# Fitting an antibody to a mixed-charge repeat protein surface

How does a binder recognize a surface where opposite charges lie close together among exposed tyrosines? Covering a charged group strips away its water, a cost usually repaid only by a well-placed partner. A site of helices and loops on a tetratricopeptide repeat protein from Enterobacter cloacae poses this problem.

Target: MRLLFFLFIISATSCVSQPTNIDLATETNADDLYTIANMYSSGFGAPKDIGTAFKLYEKAARLGNVDAQLAVGDFYYDGTEVQRSYSKARYWYEKSARGGNAISQSNLGYMYLNGEGVSVDNKPARFWFELAVKQGDPAAECFFGV

Starting antibody Fv: VH: EVQLQESGAELMKPGASVKISCKATGYDFTKHWMEWIKQRPGHSLEWIGEINPENGETYYNEKVKGKVTFTADASSNTAYMQLSSLTSEDSAVYYCARLNPGRDYWGQGTTLTVSS VL: DIELTQSPATLSVTPGDSVSLSCRASQSVRRRLHWYQQKSHESPRLLIKYANELVSGIPSRFSGSGSGTDFTLSINSVETEDFGVYFCQQRFRSPRTFGGGTKLDIK

Predicted structure:
């Protein structure tokens, strides 16, 4: 069960040995936790289990994984496994956006534009959208086209 | 089991106000947003907005700003939508709904007719 | 507001046929697009969430695909209980918006 995660992590271009024993309860590598969370979220490489995925995303996000921070923000924005909270979604999107995630930058810009979890404020909205546009995010590009 | 029971059909005159209720049973009312959706006869669904019954936080479609007010009463597990200054454009079926990614629950709809 | 354009407006089919319904967004909604069924005199029923995730309890003959601006709802081997109106909805930006609907009629 735990052994299968590392078999999926190894890429064809890497000469790394495959670890065979991973205890999910004690794992502290944020990127590995994010990868495992994706397996539970998709059901590819693990049985689909959104509750387990959220717990792993949350742990990875607290450990600084920028993509996991986006994922946790999405859970609060949508109300998946938790009550919907725009303020908590904004908190995690901001951490992710400061870490350079273009999707989170666009999401945060949108939240300022529409007053979700913050007062409407076009200045921070434009700031975050401009950063996302520089990374080629299509949603941020639509902001400048409207 | 989760159920949303709306108040009965309303026949109103232009210029009046009406308050539609949505009583929730089968879940913790304060732990879930309540959304309101309008459907005119032969038309699509229109999102009106939402309320968080825990803290009273609301969001409104800009098209209904000033027309609609949401409230929630945790003691009766009931959400309310008040429409003011009614016109014939307000004639529609109004749904309350709990719309979460896992499962949707919808009220049966309240038919509002505004006629002179 | 993000406009959702559904086509065709009406689709007449015989039970057993397979059909595809289109929903096009005026700008990207990524994967935050959902599909609803509404039968006459009933409240809407969620079928597909996040473009392609089948809701628990919905028959496997329903499926969804797409991302960004172009989305498809497919019904493999339509059954008599499937006739009604189908709406797409985006939850990407406020206000949340619905498409104009596709009516699925018996031929």
């Amino acid at each position: 069960m735990r052994l299968l995660f590392f078999l999926f992590i190894i890429s064809a271009t890497s000469c790394v040995s495959q670890p065979t024993n991973i205890d999910l309860a004690t794992e502290t590598n944020a990127d590995d936790l994010y990868t495992i969370a994706n397996m539970y979220s998709s059901g590819f490489g693990a049985p689909k289990d959104i509750g387990t995925a959220f717990k792993l995303y949350e742990k990875a996000a607290r450990l600084g994984n920028v993509d996991a921070q986006l994922a946790v923000g999405d859970f609060y924005y949508d109300g998946t496994e938790v009550q919907r909270s725009y303020s908590k979604a904004r908190y995690w999107y901001e951490k992710s956006a400061r870490g350079g995630n273009a999707i989170s930058q666009s999401n945060l810009g949108y939240m300022y534009l529409n007053g979700e979890g913050v007062s409407v404020d076009n200045k921070p909205a434009r700031f975050w959208f401009e950063l996302a546009v520089k990374q080629g995010d299509p949603a941020a590009e639509c902001f400048f086209g409207v | 089991e989760v159920q949303l029971q709306e108040s009965g059909a309303e026949l109103m005159k232009p210029g009046a106000s009406v308050k539609i209720s949505c009583k929730a049973t089968g879940y913790d009312f304060t732990k879930h947003w309540m959304e309101w959706i309008k459907q005119r006869p032969g038309h699509s669904l229109e999102w009106i907005g939402e309320i968080n019954p825990e803290n009273g936080e609301t969001y409104y479609n800009e098209k209904v700003k000033g027309k609609v007010t949401f409230t929630a009463d945790a003691s009766s597990n009931t959400a309310y939508m008040q429409l003011s200054s009614l016109t014939s454009e307000d004639s529609a079926v109004y749904y309350c709904a709990r719309l979460n990614p896992g499962r949707d629950y919808w009220g049966q709809g309240t038919t509002l007719t505004v006629s002179s | 507001d993000i406009e959702l354009t559904q086509s065709p407006a009406t689709l007449s089919v015989t039970p057993g046929d397979s059909v595809s319904l289109s929903c096009r967004a005026s700008q990207s909604v990524r994967r935050r697009l959902h599909w609803y069924q509404q039968k006459s005199h009933e409240s809407p029923r969620l079928l597909i969430k996040y473009a392609n995730e089948l809701v628990s309890g919905i028959p496997s003959r329903f499926s969804g695909s797409g991302s960004g601006t172009d989305f498809t709802l497919s019904i493999n081997s339509v059954e008599t209980e499937d006739f009604g109106v189908y709406f797409c909805q985006q939850r990407f930006r406020s206000p949340r918006t619905f498409g104009g609907g596709t009516k699925l009629d018996i031929k």

Nothing is measured in a lab: the structures are predicted, and each effect is judged by computation.

Binder residues are marked HC (heavy chain) or LC (light chain), and unmarked residues belong to the target. Numbering is sequential along each chain. Each mutant is built from and compared with the best design so far, called the reference.

Initially, HC Glu35, HC Glu50 and HC Trp33 gather around the target's Arg84. Elsewhere the charges are reversed: LC Arg32 pairs with Asp74 and Asp78, and LC Arg30 with Asp137.

## 1. HC W33S, LC R30E, LC R91T

This mutant scores below the starting design. HC Trp33 lies against Arg84 and hydrogen-bonds to its backbone, whereas serine hardly reaches it. LC Arg30 engages Ile103, Ser106, Asn107 and Asp137, but glutamate holds none of them, plausibly because Asp137 repels it. LC position 91 only grazes Tyr77 either way. The pose shifts, and no single substitution can be blamed.

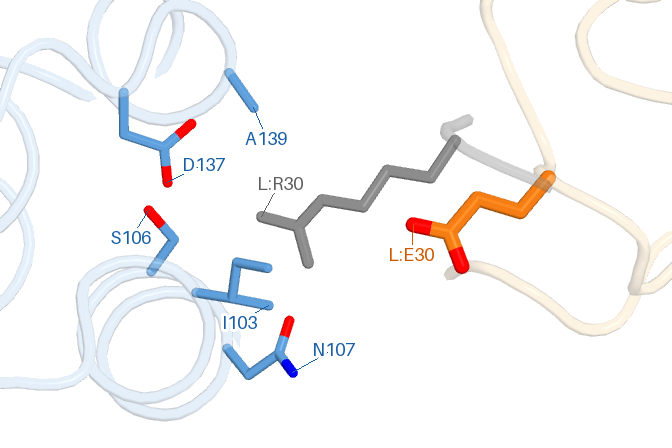
LC R30E near Ile103, Ser106, Asn107 and Asp137, with the old side chain gray, the new one orange and target residues blue. Only one of the repeated predictions is pictured each time, with dashes for its possible hydrogen bonds; the description keeps to bonds found in a majority of the models.

## 2. HC E50I

This substitution is predicted to diminish binding sharply. In CDR-H2, HC Glu50 forms a salt bridge with Arg84 and a hydrogen bond with Tyr86. Isoleucine's side chain can make neither, and no reliable complex emerges. The covered arginine probably needs this countercharge.

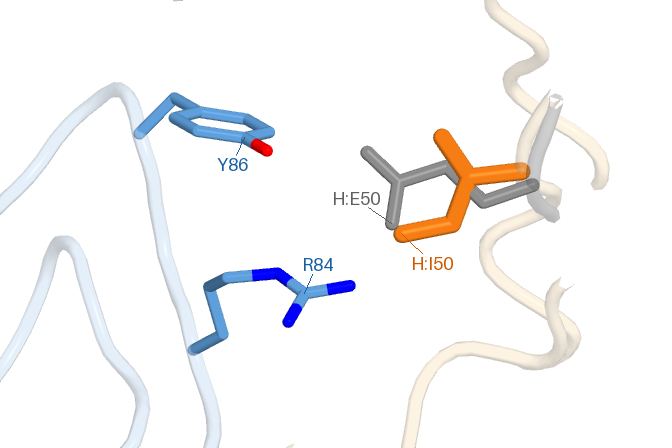
HC E50I beside Arg84 and Tyr86, overlaid on the reference pose.

## 3. LC Q27H, LC F92S, LC S94H

Together these are expected to enhance affinity, and the mutant becomes the reference. In CDR-L3, LC Ser94 only brushes Asn114 and Glu116, while histidine rests against Tyr86 and Glu116, with hydrogen bonds to both. LC Ser92 trades phenylalanine's contact with Ala139 for a backbone hydrogen bond to Tyr77, and LC His27 keeps the contact with Cys142. The richer polar network may explain the gain, though no substitution is tested alone.

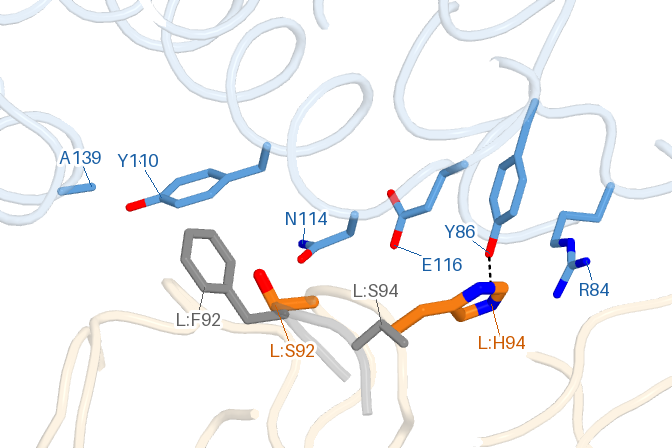
LC S94H and LC F92S with Tyr86, Asn114, Glu116 and Ala139.

## 4. HC N52E, LC R32W, LC R93S

The combination scores far below the reference. With no dependable pose, we can only ask what is removed. HC Asn52 hydrogen-bonds to Gln83, LC Arg93 lies along Tyr110 and Asn114, and LC Arg32 pairs with Asp74 and Asp78. Bulky, neutral tryptophan cannot balance those acids, which is one plausible cause.

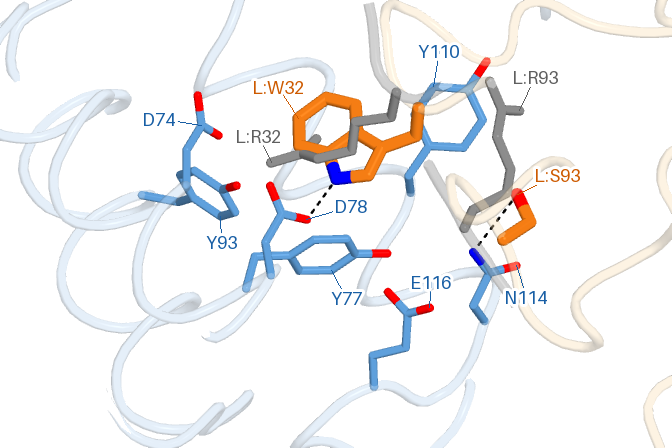
LC R32W and LC R93S with Asp74, Asp78, Tyr110 and Asn114.

## 5. HC H32Y, HC Y59R, HC G102E

These substitutions are predicted to boost binding, and all are carried forward. HC Tyr59 contacts Tyr86 and the Gly117 backbone; arginine instead hydrogen-bonds to the backbones of Asn114 and Gly115 and leans on Glu116. HC Tyr32, like the histidine before it, skims Gln83, and HC Glu102 just reaches Gly79. Elsewhere, HC Trp33 and HC Glu50 gain contacts with Tyr86, and HC Glu35 with Arg84, so the benefit may be indirect.

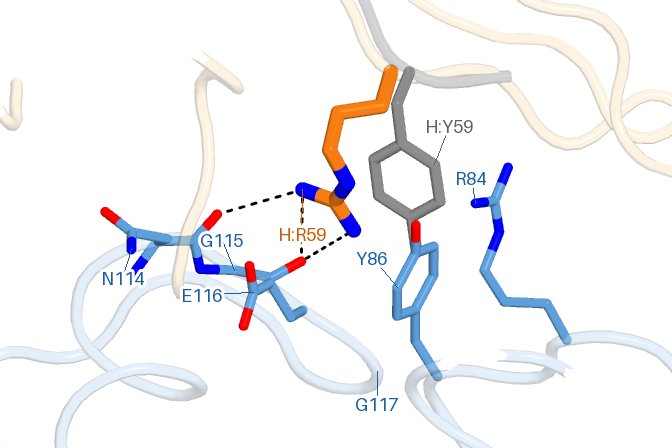
HC Y59R with Tyr86 and the stretch from Asn114 to Gly117.

## 6. HC E35D, HC E57D, LC R32N

Here affinity is expected to be greatly reduced, and the antibody cannot be placed with confidence. Aspartate keeps the charge of HC Glu35 but may fall short of Arg84. Asparagine lacks both the charge and the reach that LC Arg32 offers Asp74 and Asp78. HC Glu57, at the fringe of Tyr86, has less contact to lose.

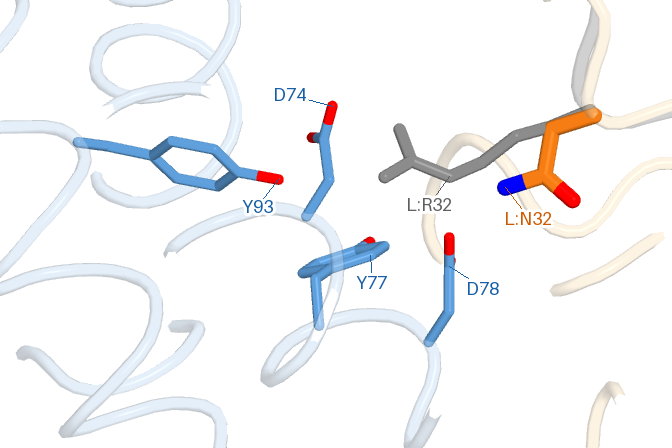
LC R32N near Asp74, Tyr77, Asp78 and Tyr93, overlaid on the reference pose.

## 7. HC E50Q, HC L99R, LC R32W

This mutant scores far below the reference and yields no trustworthy pose. Glutamine removes a negative charge facing Arg84, while HC Arg99 could add a positive one nearby. LC Trp32 again gives up the salt bridges to Asp74 and Asp78. Both charged patches are probably disturbed.

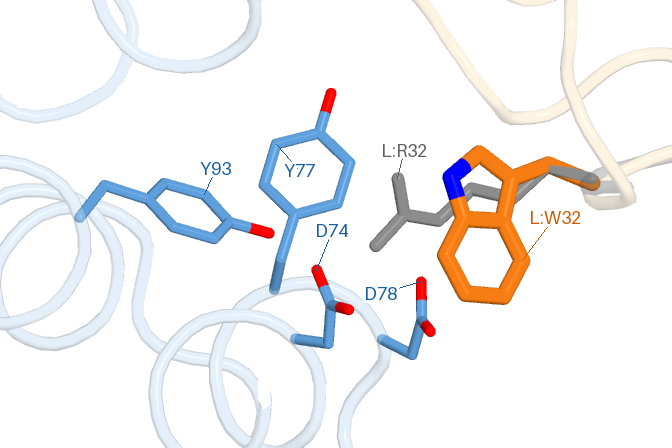
LC R32W on the reference pose, with Asp74, Tyr77, Asp78 and Tyr93.

## 8. HC L99A

Alanine here is predicted to diminish binding greatly. HC Leu99, in CDR-H3, makes only glancing contact with Arg84, and alanine makes no stable contact. Yet HC Glu35 loses its salt bridge to Arg84, HC Glu50 its hydrogen bond to Tyr86, and HC Trp33 its packing against Tyr86. Leucine seems to support the neighbours that grip the target.

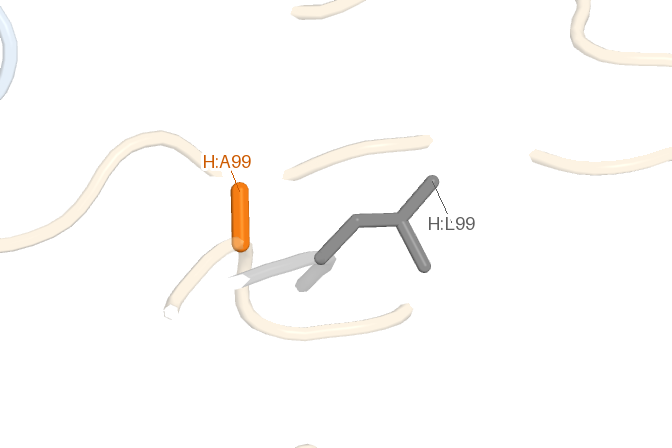
HC L99A, with no target residue close enough to draw.

## 9. HC N52W, LC S28D, LC R30V

A large reduction in affinity is expected, and the pose is uncertain. In CDR-L1, valine cannot replace the salt bridge from LC Arg30 to Asp137, and LC Asp28 puts a charge where serine meets nonpolar Ala139. Tryptophan may also crowd the spot where HC Asn52 bonds to Gln83. Any of these could contribute.

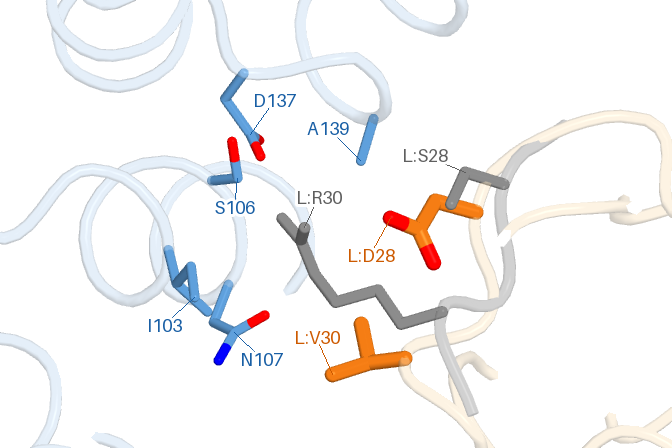
LC R30V and LC S28D near Ile103, Asp137 and Ala139, overlaid on the reference pose.

## 10. HC K31R, LC S92F, LC R93D

The trio scores below the reference. Restoring LC Phe92 exchanges the backbone hydrogen bond to Tyr77 for packing against Tyr110. LC Asp93 keeps arginine's contact with Tyr110 and adds a hydrogen bond to Asn114, while HC position 31 stays marginal to Gln83. These contacts do not clearly explain the decline.

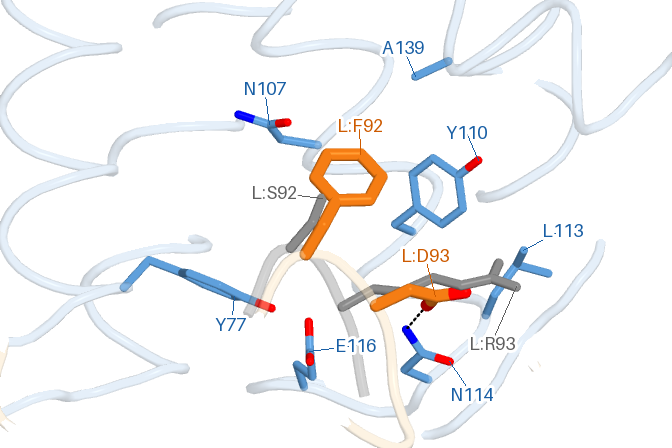
LC R93D and LC S92F with Tyr77, Tyr110, Asn114 and Glu116.

## 11. HC L99Q

Glutamine is expected to reduce affinity severely. Like leucine, it only grazes Arg84, so the target contacts offer no explanation. Taken with the alanine result, this suggests that the position needs nonpolar bulk for packing within the antibody.

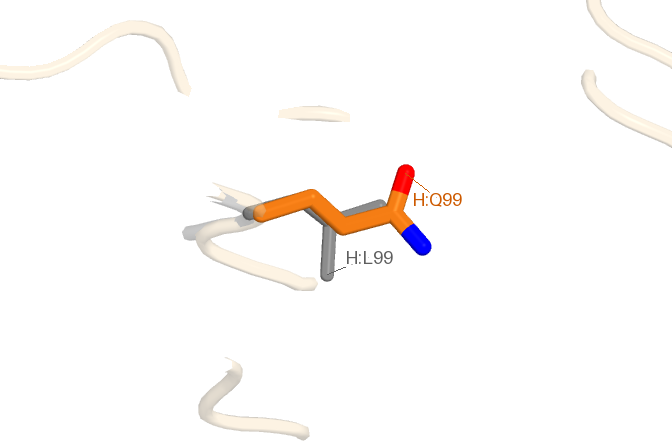
HC L99Q, with no target residue near enough to show.

## 12. HC E35V, LC Y50E, LC R93K

This set scores far below the reference, without a credible pose. Valine removes the HC Glu35 salt bridge to Arg84. In CDR-L2, LC Tyr50 touches and hydrogen-bonds to Asp78, which would probably repel glutamate. Lysine preserves the charge of LC Arg93 but lacks its flat guanidinium group, which may suit Tyr110.

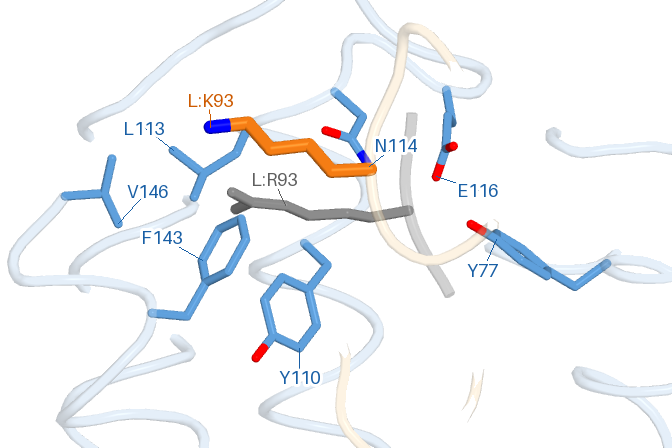
LC R93K with Tyr77, Tyr110, Asn114 and Glu116.

## 13. HC R59Y

This reversion is predicted to boost binding and gives the new reference. Tyrosine gives up arginine's hydrogen bonds to Asn114 and Gly115, returning to Tyr86 and the Gly117 backbone. HC Leu99 also gains a backbone hydrogen bond to Arg84. An aromatic ring apparently suits this position better, so the gain in mutant 5 likely comes from HC H32Y, HC G102E or both.

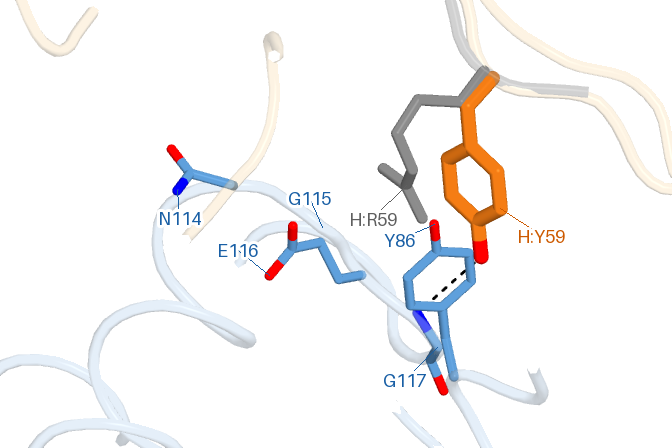
HC R59Y with Tyr86, Asn114, Gly115, Glu116 and Gly117.

## 14. HC W33D, HC N52S, LC H94N

Predicted binding is much diminished, and no reliable arrangement is found. HC Trp33 covers Arg84 and Tyr86, and LC His94 meets Tyr86 and Glu116. Their smaller replacements probably cannot supply that ring packing, even though aspartate complements arginine in charge. HC Ser52 may also be too short to reach Gln83.

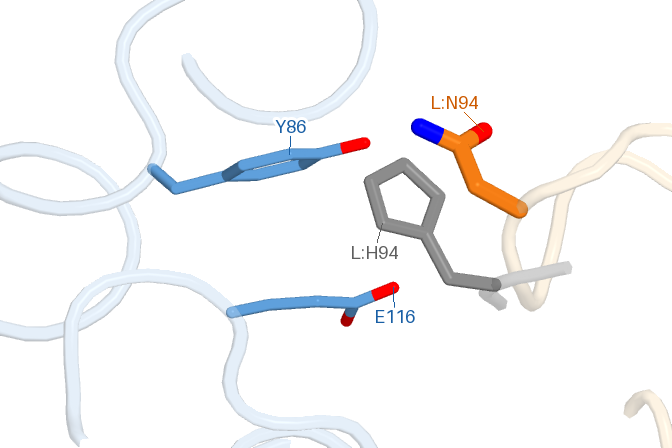
LC H94N with Tyr86 and Glu116.

## 15. LC R91Y

The tyrosine mutant scores below the reference. LC Arg91 scarcely meets Tyr77, and tyrosine adds only a faint contact with Asp78. However, LC Arg30 switches from Asp137 to Asp74, HC Leu99 loses its bond to Arg84, and HC Glu102 approaches the like-charged Glu81. The cost seems to arise through these rearrangements.

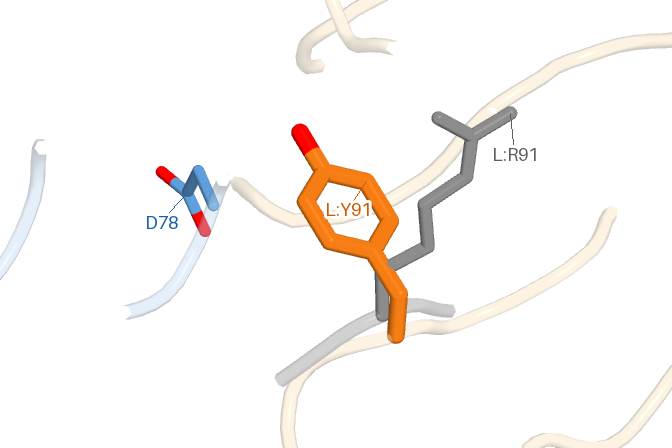
LC R91Y beside Asp78.

## 16. HC E35R, HC N52K, LC R93M

These substitutions are expected to reduce affinity steeply, and the pose is unresolved. HC Arg35 turns a partner of Arg84 into a like charge, a probable source of repulsion. HC Lys52 replaces the asparagine bonded to Gln83, and methionine is unlikely to reproduce the hydrogen bond from LC Arg93 to Tyr110.

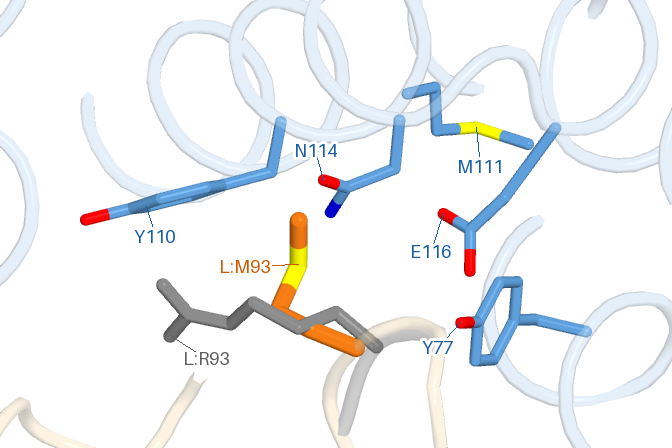
LC R93M near Tyr110, Asn114 and Glu116, overlaid on the reference pose.

## What this target wants from a binder

Mutant 13 is the best design overall and scores far above the start, with a confidently predicted interface. It carries HC H32Y, HC G102E, LC Q27H, LC F92S and LC S94H.

Final design: VH: EVQLQESGAELMKPGASVKISCKATGYDFTKYWMEWIKQRPGHSLEWIGEINPENGETYYNEKVKGKVTFTADASSNTAYMQLSSLTSEDSAVYYCARLNPERDYWGQGTTLTVSS VL: DIELTQSPATLSVTPGDSVSLSCRASHSVRRRLHWYQQKSHESPRLLIKYANELVSGIPSRFSGSGSGTDFTLSINSVETEDFGVYFCQQRSRHPRTFGGGTKLDIK

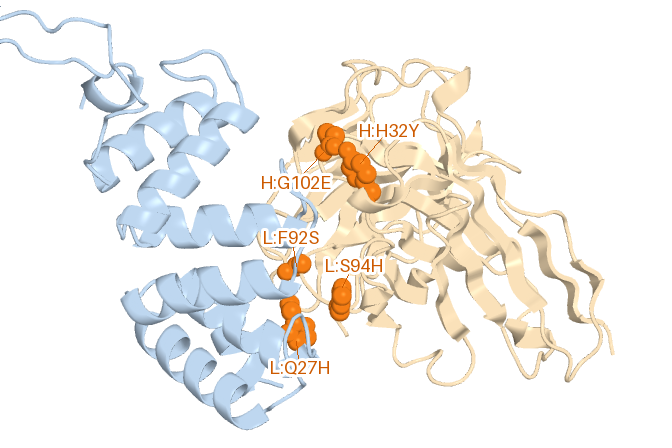
The final complex, with the target pale blue, the binder pale orange and side chains that differ from the start as orange spheres.

The predictions favor matching charge patch by patch. Arg84 takes the acids HC Glu35 and HC Glu50, with HC Trp33 as a cover and nonpolar HC Leu99 as likely support. Asp74 and Asp78 take LC Arg32, and Asp137 takes LC Arg30.

Around these pairs, they favor rings that both pack and hydrogen-bond: HC Tyr59 and LC His94 at Tyr86, and LC Tyr50 at Asp78. HC Asn52, LC Ser92 and LC Arg93 add polar contacts to Gln83, Tyr77 and Tyr110, respectively. Single substitutions support the choices at HC positions 50, 59 and 99 and LC position 91; the rest are inferred from contacts and combined changes.

The predictions disfavor neutralizing, shortening or reversing the salt-bridge partners, and shrinking the rings around Tyr86. They also argue against treating HC Leu99 or LC Arg91 as free to change merely because their side chains make little contact with the target.